# Side-chain swaps in a nanobody against dynein light chain

The target is dynein light chain from Oligohymenophorea.

Target sequence: MNHEPEVKATDMEEDMIKRVKEIAINAVKEYKQEKQIAHYIKYEFDKIDGYGWNCIVGRNFGSHIIHQTKKYIFFKINELCLLLWKA

Starting nanobody: QWQLVESGGGLVQAGGSLRLSCTASGFTISKHVMGWYRQTAGNEREWVAFIYTTGFAFYADSVKGRFTISRDNAKNTVYLQMNSLKPEDTAVYYCAADDHSDEPPDQYWGQGTPVTVSS

Predicted structure:
């Protein structure tokens, strides 16, 4: 509840969105440094869906990326913005 | 020194059940992503199930609905309940623990426990 992710943009299907939310909740509960959170999420997605995942975690950033179909999500947990995609 | 020890493997008829256990020593699993992998001869290890520190679990499509992963942090043990076993589930099953406190994460592996499902 205190770390409820708010999805801002995605082309993922609902099952994958649930996986993102659960993995991200685990990451922010265990780590405070943005780099560690990003690495946790990327590593766990490489395990379940193969190599090539990328993650940016920060308070304020712009982005423009190329991603595989249905492998893109931008979401927030409190003040943190999280971008996850597979290129 | 750390160790993961799997147990519960064996020979079982198709349609049967087995419960695998993996007990850790030398570290506590409470902060690890725990998982089961399996490997058949001549192939790479493939993931079967993961369970996160919150208790949330993921399953490979081939085992979804038949296998259940669980953890008991008090016993420092993770389980894999395997129901409705098929000959295709025959493999050596490995327990793994991922510690994200380092970069790259420390990954711990067990020795493996063989499972044979006969028709």
């Amino acid at each position: 509840m205190n770390h409820e992710p708010e999805v801002k943009a995605t082309d993922m299907e609902e099952d994958m969105i649930k996986r993102v939310k659960e993995i991200a909740i685990n990451a922010v509960k265990e780590y405070k440094q943005e780099k560690q959170i990003a690495h946790y999420i990327k590593y766990e997605f490489d395990k379940i869906d193969g190599y090539g995942w990328n993650c940016i975690v920060g308070r304020n950033f712009g982005s423009h990326i190329i991603h595989q179909t249905k492998k893109y999500i931008f979401f927030k947990i409190n003040e943190l913005c999280l971008l996850l995609w597979k290129a | 020194q750390w160790q993961l020890v799997e147990s519960g493997g064996g020979l079982v008829q198709a349609g049967g059940s087995l419960r695998l256990s993996c007990t850790a020593s030398g570290f506590t699993i409470s902060k690890h992503v725990m998982g089961w992998y399996r490997q058949t001869a001549g192939n790479e290890r493939e993931w079967v199930a993961f369970i996160y520190t919150t208790g949330f679990a993921f399953y490979a499509d081939s085992v979804k609905g038949r296998f259940t992963i669980s953890r008991d942090n008090a016993k420092n043990t993770v389980y894999l309940q395997m129901n409705s076993l098929k000959p295709e589930d025959t493999a050596v099953y490995y327990c793994a623990a991922d510690d994200h406190s380092d970069e790259p994460p420390d990954q711990y592996w067990g020795q493996g426990t063989p499972v044979t499902v006969s028709s």

Every structure and every verdict on binding here comes from a prediction, and nothing has been measured.

Variant 1. The starting nanobody, our first template, receives two swaps: lysine 31 to threonine in CDR1 and phenylalanine 58 to tyrosine in CDR2 (numbering runs sequentially along each chain). Lys31 only grazes the target's Glu30, while Phe58 rests against its Arg19 and Ile23. The predicted effect is strongly negative, and no reliable complex emerges. The added hydroxyl may be hard to accommodate at position 58, but either swap could be responsible.

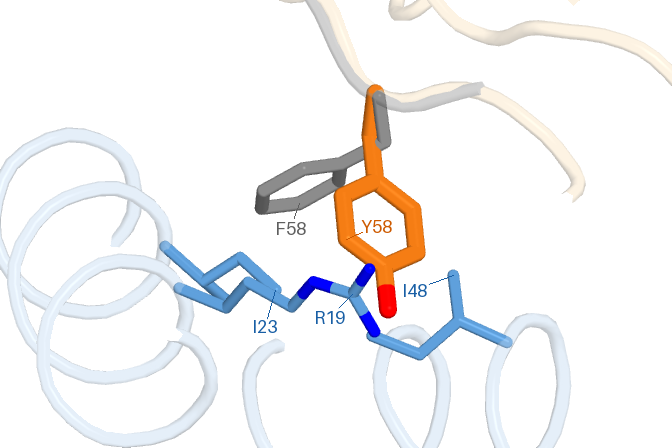
Phenylalanine 58 to tyrosine, overlaid on the template's pose, with the old side chain gray, the new one orange, and target Arg19, Ile23 and Ile48 blue. Throughout, dashed lines are the polar contacts of just the one model drawn; the text goes by what most predictions agree on, which may be fewer bonds.

Variant 2. The swap is proline 104 to threonine, in CDR3, where the proline lightly brushes the target's His39. Its predicted effect is negative, and the binder's placement becomes uncertain. So faint a contact explains little. Proline restricts the backbone, so it may help hold the loop in shape.

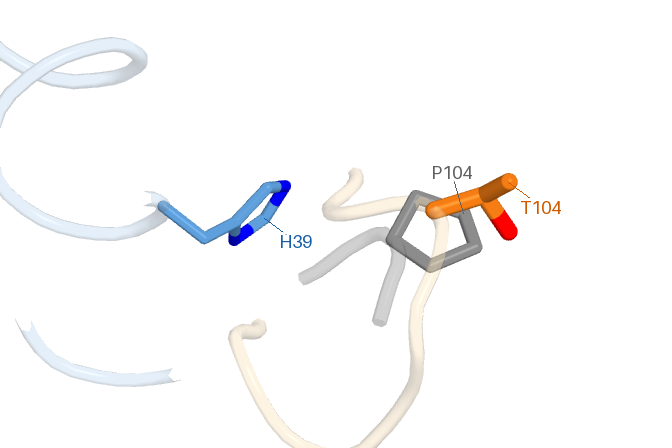
Proline 104 to threonine, beside target His39.

Variant 3. Threonine 53 to arginine in CDR2 is paired with histidine 100 to tyrosine in CDR3. Thr53 hydrogen-bonds to the target's Asn26. His100 nestles among target Tyr31, Tyr40, Tyr43 and Glu44, hydrogen-bonding to Glu44 and, through a backbone contact, to Tyr31. Together the swaps have a negative predicted effect, leaving no dependable arrangement to inspect. Both enlarge a side chain at the interface, so crowding at either site is plausible.

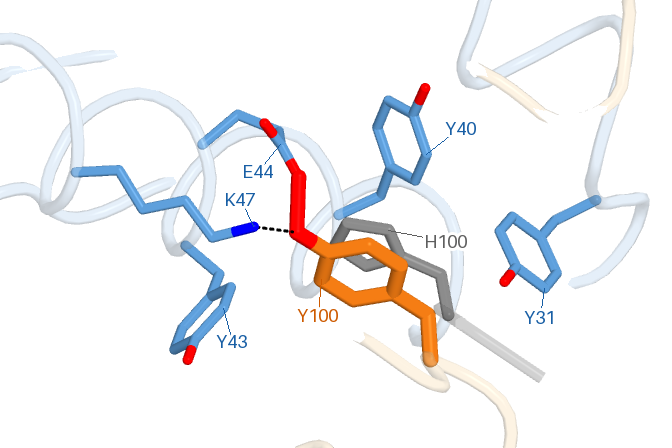
Histidine 100 to tyrosine, among target Tyr31, Tyr40, Tyr43, Glu44 and Lys47.

Variant 4. This variant combines valine 33 to tyrosine in CDR1 with aspartate 98 to asparagine in CDR3. Val33 just reaches the target's Tyr40, Glu44 and Lys47. Asp98 forms a salt bridge with target Lys47, touches and hydrogen-bonds to Tyr43, and lies near the similarly charged Glu44. The predicted effect is very negative, with no trustworthy docking. Tyrosine may be too bulky here, and neutral asparagine cannot keep a salt bridge, but the two costs cannot be separated.

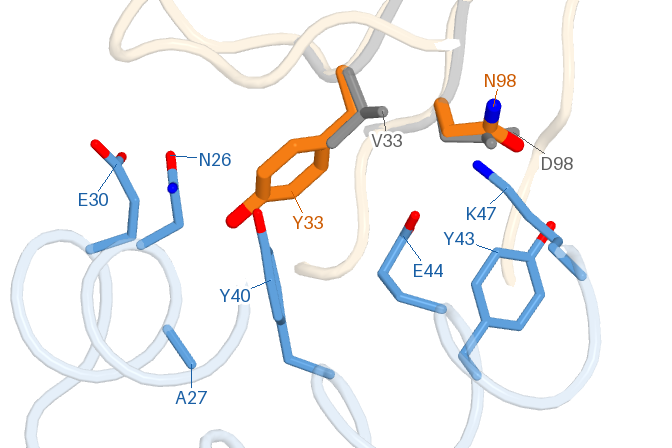
Valine 33 to tyrosine and aspartate 98 to asparagine, overlaid on the template's pose near target Tyr40, Tyr43, Glu44 and Lys47.

Variant 5. Phenylalanine 58 to valine removes the CDR2 ring that leans on Arg19 and Ile23 in a target helix. The predicted effect is strongly positive, and this variant becomes the template. Val58 keeps the contact with Arg19 and gives up Ile23, while the binder's Phe56 now also meets Arg19. A compact nonpolar side chain probably lets this stretch of CDR2 settle more comfortably against the helix.

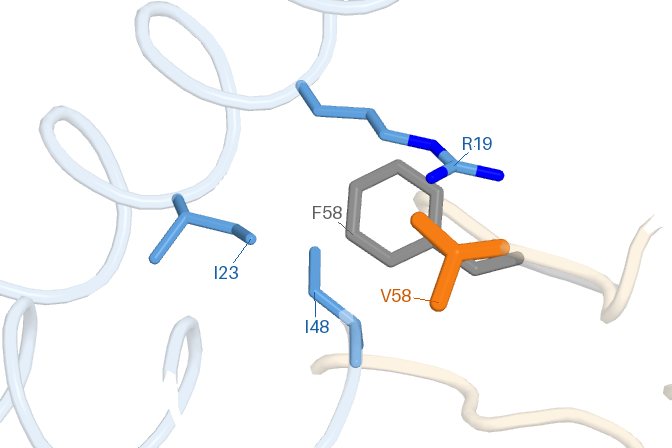
Phenylalanine 58 to valine, with target Arg19, Ile23 and Ile48.

Variant 6. In CDR2, phenylalanine 50 to glutamate replaces a ring lying against the target's Lys47 and Ile48. A large negative effect is predicted, and the binder has no well-defined position. Glutamate might look like a partner for lysine, but much of a lysine side chain is hydrocarbon. Together with Ile48, it likely forms a greasy patch where burying a charge is costly.

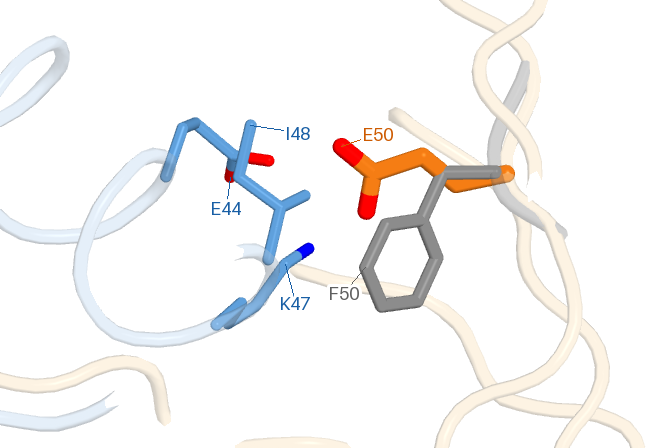
Phenylalanine 50 to glutamate, overlaid on the template's pose beside target Glu44, Lys47 and Ile48.

Variant 7. Threonine 53 to proline alters a CDR2 residue whose hydrogen bonding to the target's Asn26 includes a backbone contact in this template. The predicted effect is positive, so the swap is carried forward. Pro53 loses that bonding and only skims target Asn26 and Tyr40, while the binder's Lys31 comes to rest on target Glu30. Proline may stiffen the loop in a suitable shape, repaying the lost polar contacts.

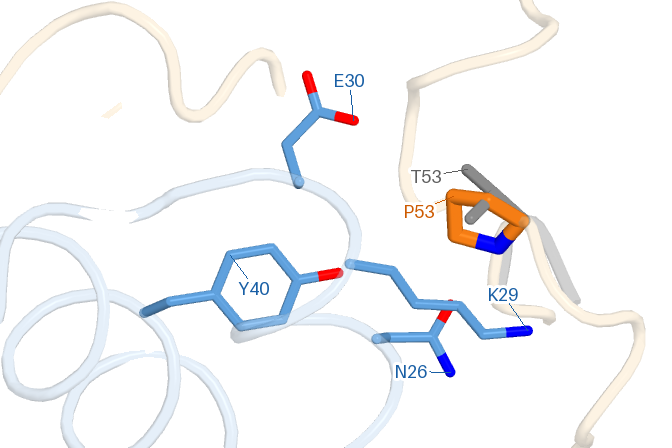
Threonine 53 to proline, with target Asn26, Lys29, Glu30 and Tyr40.

Variant 8. Aspartate 98 to phenylalanine changes the CDR3 residue that pairs with the target's Lys47, touches its Tyr43 and sits near its Glu44. Here the predicted effect is sharply negative, and no credible complex forms in the model. The likely trouble is loss of the salt bridge, the bulk of a ring between charged neighbors, or both.

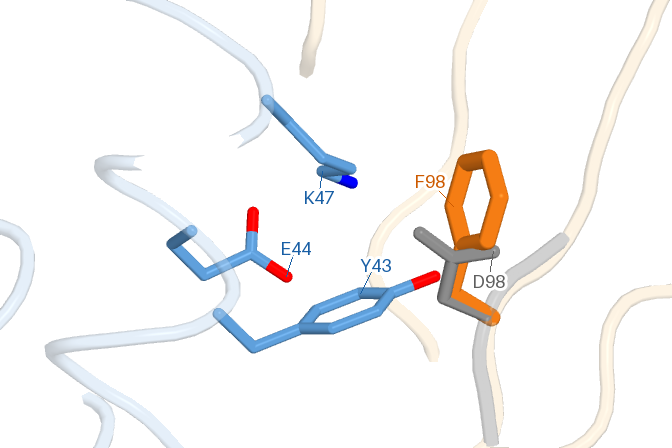
Aspartate 98 to phenylalanine, overlaid on the template's pose near target Tyr43, Glu44 and Lys47.

Variant 9. Phenylalanine 50 to tryptophan offers the target's Lys47 and Ile48 a larger aromatic group than the one they already touch. The swap has a strongly negative predicted effect, and the binder cannot be placed with confidence. Since tryptophan keeps much of phenylalanine's nonpolar character, the result suggests limited room at this part of CDR2.

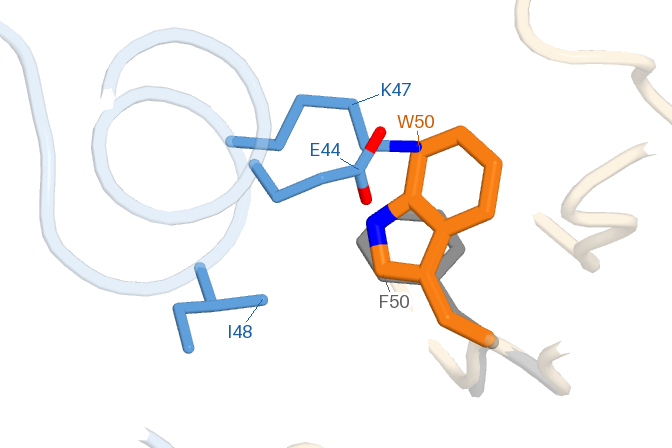
Phenylalanine 50 to tryptophan, overlaid on the template's pose with target Glu44, Lys47 and Ile48.

Variant 10. Isoleucine 29 to valine in CDR1 comes with aspartate 106 to threonine in CDR3. Neither original residue has a lasting contact with the target. The pair's predicted effect is positive, and both swaps join the template. The new residues make no consistent contact either, and the binder's Lys31 stops resting on target Glu30, so the contacts do not explain the gain. Either swap might act indirectly through loop shape.

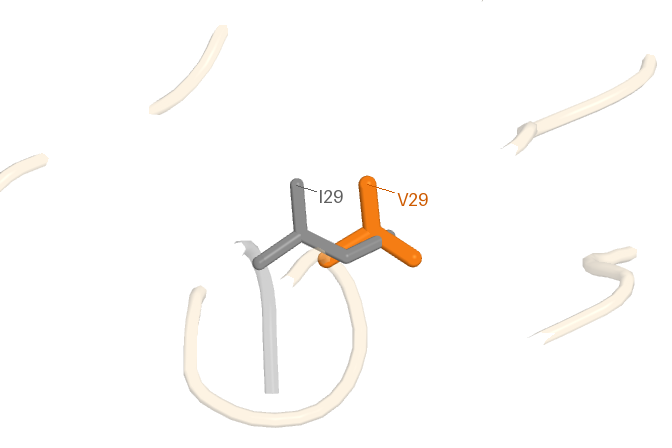
Isoleucine 29 to valine, with no target residue near enough to draw.

Variant 11. Phenylalanine 50 to histidine puts a smaller, more polar ring where CDR2 meets the target's Lys47 and Ile48. The effect is predicted to be negative. His50 keeps those contacts and even adds a hydrogen bond to target Glu44. That bond may not repay the cost of taking a polar ring out of water and setting it against a nonpolar surface.

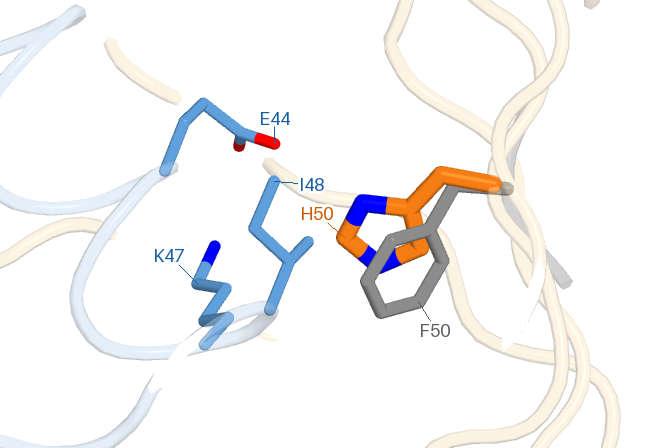
Phenylalanine 50 to histidine, beside target Glu44, Lys47 and Ile48.

Variant 12. Histidine 100 to valine shortens the CDR3 side chain that sits among the target's Tyr31, Tyr40 and Tyr43 and hydrogen-bonds to its Glu44. The predicted effect is heavily negative, with no convincing binding geometry. Valine's side chain can neither form that bond nor offer the tyrosines a flat ring, which suggests that histidine's shape and polarity suit this pocket.

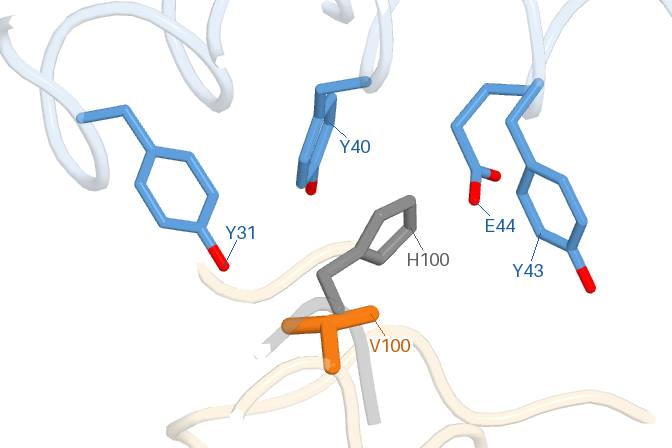
Histidine 100 to valine, overlaid on the template's pose among target Tyr31, Tyr40, Tyr43 and Glu44.

Variant 13. Phenylalanine 50 to tryptophan returns, now on the template carrying Val29 and Thr106. Phe50 still lies against the target's Lys47 and Ile48. Once more the predicted effect is strongly negative and the docking is unresolved. The intervening swaps apparently make no extra room for the larger ring system.

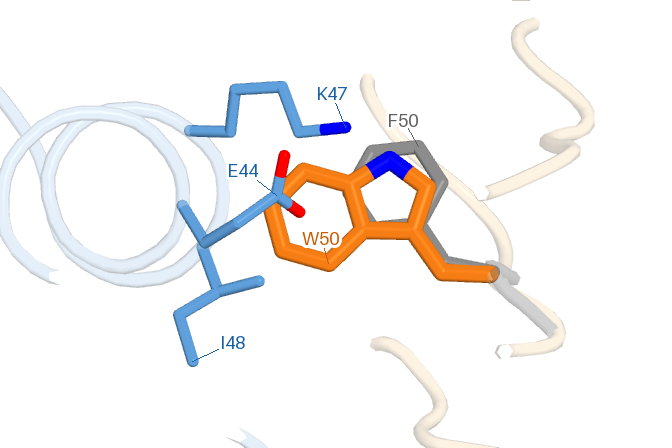
Phenylalanine 50 to tryptophan, overlaid on the current template's pose near target Glu44, Lys47 and Ile48.

Variant 14. Phenylalanine 56 to isoleucine replaces a CDR2 ring that spans Lys18, Arg19 and Glu22 on a target helix. This has a large negative predicted effect. Ile56 reaches only Glu22. Around target Arg19, the binder's Val58 loses contact and its Lys64 is no longer close, while Trp47 gains a contact and Asp61 a salt bridge. These gains apparently cannot replace a broad ring lying across the carbon stems of the target's charged side chains.

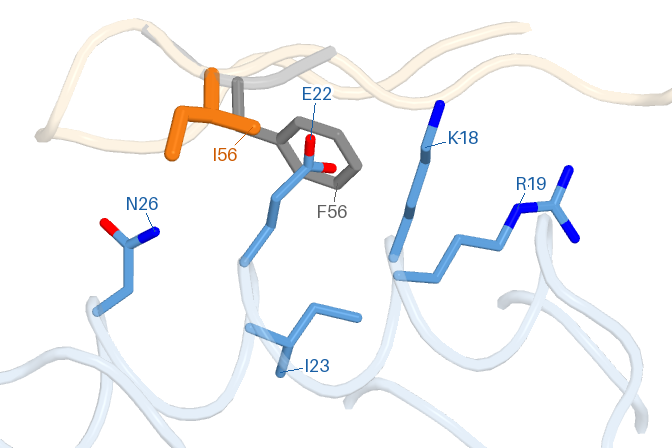
Phenylalanine 56 to isoleucine, with target Lys18, Arg19, Glu22, Ile23 and Asn26.

Variant 15. The swaps are threonine 54 to lysine in CDR2 and glutamate 103 to methionine in CDR3. Thr54 sits against the target's Asn26 with side-chain and backbone hydrogen bonding, and Glu103 touches target His39. Their joint predicted effect is very negative. Lys54 leaves Asn26 for target Lys29, bringing positive charges together, while Met103 keeps His39 and adds target Lys35. The binder's Phe56 and Val58 also lose target Lys18 and Arg19, respectively. Lost hydrogen bonding and repulsion make Lys54 a plausible cause, though neither swap is tested alone.

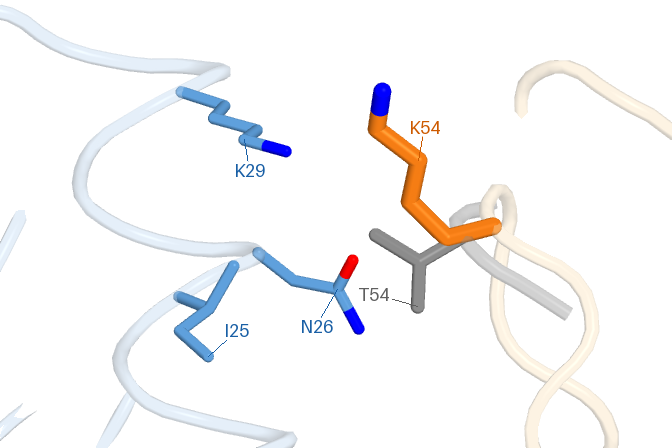
Threonine 54 to lysine, beside target Ile25, Asn26 and Lys29.

Variant 16. Aspartate 98 to phenylalanine is repeated on the present template, where Asp98 still pairs with the target's Lys47 near Glu44 but no longer rests on Tyr43. The predicted effect is again strongly negative, without a reliable complex. This points toward the lost charge pair or the added bulk, and away from the Tyr43 contact, as the reason.

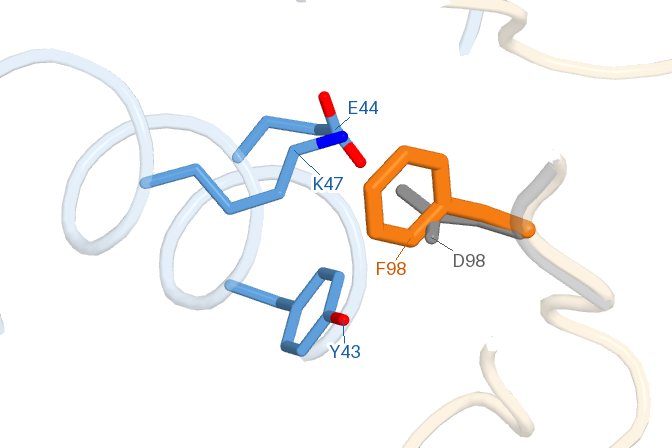
Aspartate 98 to phenylalanine, overlaid on the current template's pose with target Tyr43, Glu44 and Lys47.

Variant 17. Valine 58 to glutamine puts a longer, polar side chain where CDR2 touches the target's Arg19. A steeply negative effect is predicted, and the binder's position is left in doubt. Valine outranks both glutamine and phenylalanine here, so the site seems to prefer a side chain that is short as well as nonpolar.

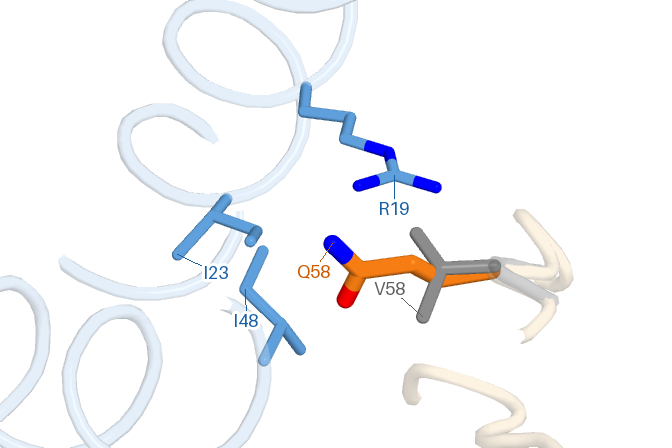
Valine 58 to glutamine, overlaid on the template's pose near target Arg19, Ile23 and Ile48.

Variant 18. Phenylalanine 50 to leucine exchanges the CDR2 ring on the target's Lys47 and Ile48 for a branched hydrocarbon. The predicted effect is roughly neutral, and the template keeps Phe50. Leu50 holds the contact with Lys47 but not Ile48. Set beside glutamate, histidine and tryptophan, this suggests that moderate size and nonpolar character matter more here than aromaticity.

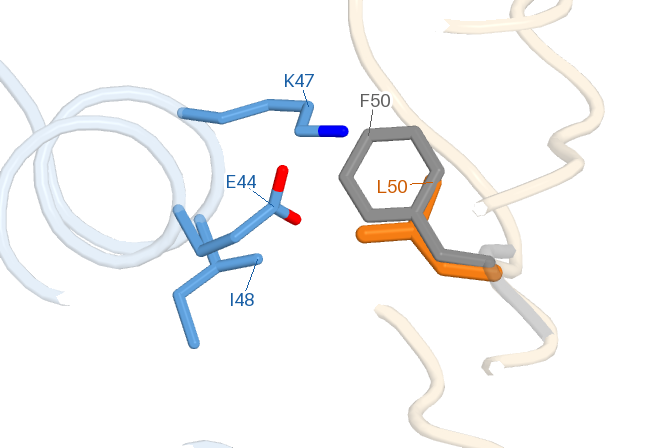
Phenylalanine 50 to leucine, with target Glu44, Lys47 and Ile48.

Variant 19. Phenylalanine 56 to alanine leaves a methyl group in place of the CDR2 ring covering the target's Lys18, Arg19 and Glu22. The predicted effect is strongly negative. Ala56 makes no stable contact, the binder shifts on the target, and its Val58 parts from Arg19. Taken with the isoleucine result, this implies that the ring helps seat this edge of the interface.

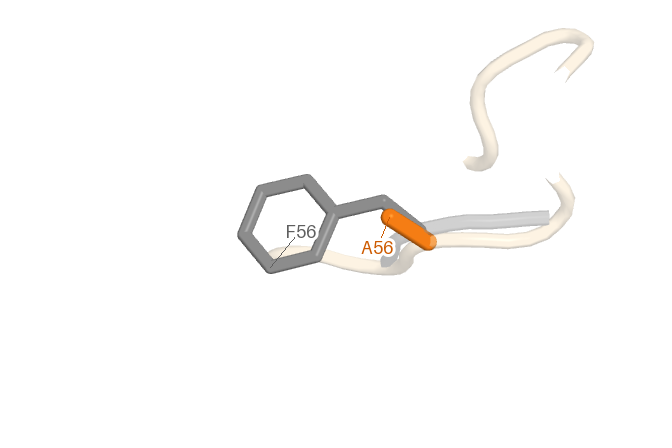
Phenylalanine 56 to alanine, with the template overlaid on the variant's pose and no target residue near enough to draw.

The best design overall is variant 10, whose predicted binding is far better than that of the start and whose interface is modelled with confidence. It carries isoleucine 29 to valine, threonine 53 to proline, phenylalanine 58 to valine and aspartate 106 to threonine.

Final nanobody: QWQLVESGGGLVQAGGSLRLSCTASGFTVSKHVMGWYRQTAGNEREWVAFIYPTGFAVYADSVKGRFTISRDNAKNTVYLQMNSLKPEDTAVYYCAADDHSDEPPTQYWGQGTPVTVSS

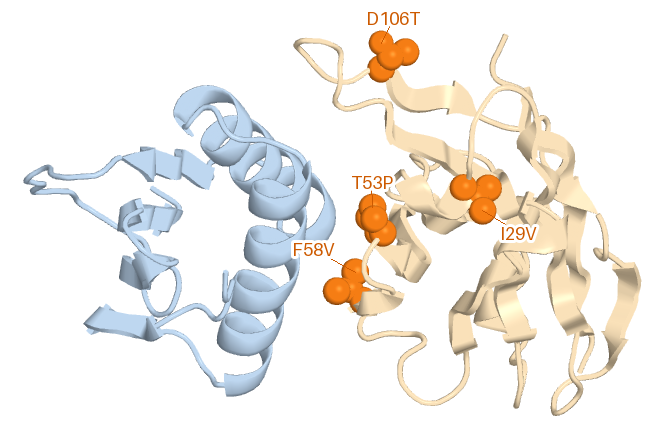
The whole final complex, with the target pale blue, the binder pale orange and the side chains that differ from the start as orange spheres.

Against this largely helical site, the predictions favor an interface carried by CDR2 and CDR3. In CDR2, they favor a medium-sized nonpolar residue at position 50, phenylalanine or leucine, facing target Lys47. Position 56 does best with phenylalanine across target Lys18, Arg19 and Glu22, and position 58 with a compact valine beside Arg19. Proline is preferred to threonine at position 53. The binder's Tyr52 and Thr54 hydrogen-bond to target Glu44 and Asn26, respectively, although neither is varied alone.

In CDR3, the predictions favor aspartate at position 98 to pair with target Lys47, histidine at 100 among the target's tyrosines and Glu44, and proline at 104, perhaps for loop shape. The binder's Val29 and Thr106 are supported only as a pair.

The swaps to avoid, by these predictions, put a charged, polar or oversized side chain at binder position 50, remove the ring at 56 or 100, place a long polar residue at 58, or trade the acid at 98 for a bulky ring. Lysine at 54, next to target Lys29, is also suspect. A new hydrogen bond or salt bridge does not by itself improve predicted binding here when it comes at the expense of a well-fitted nonpolar contact.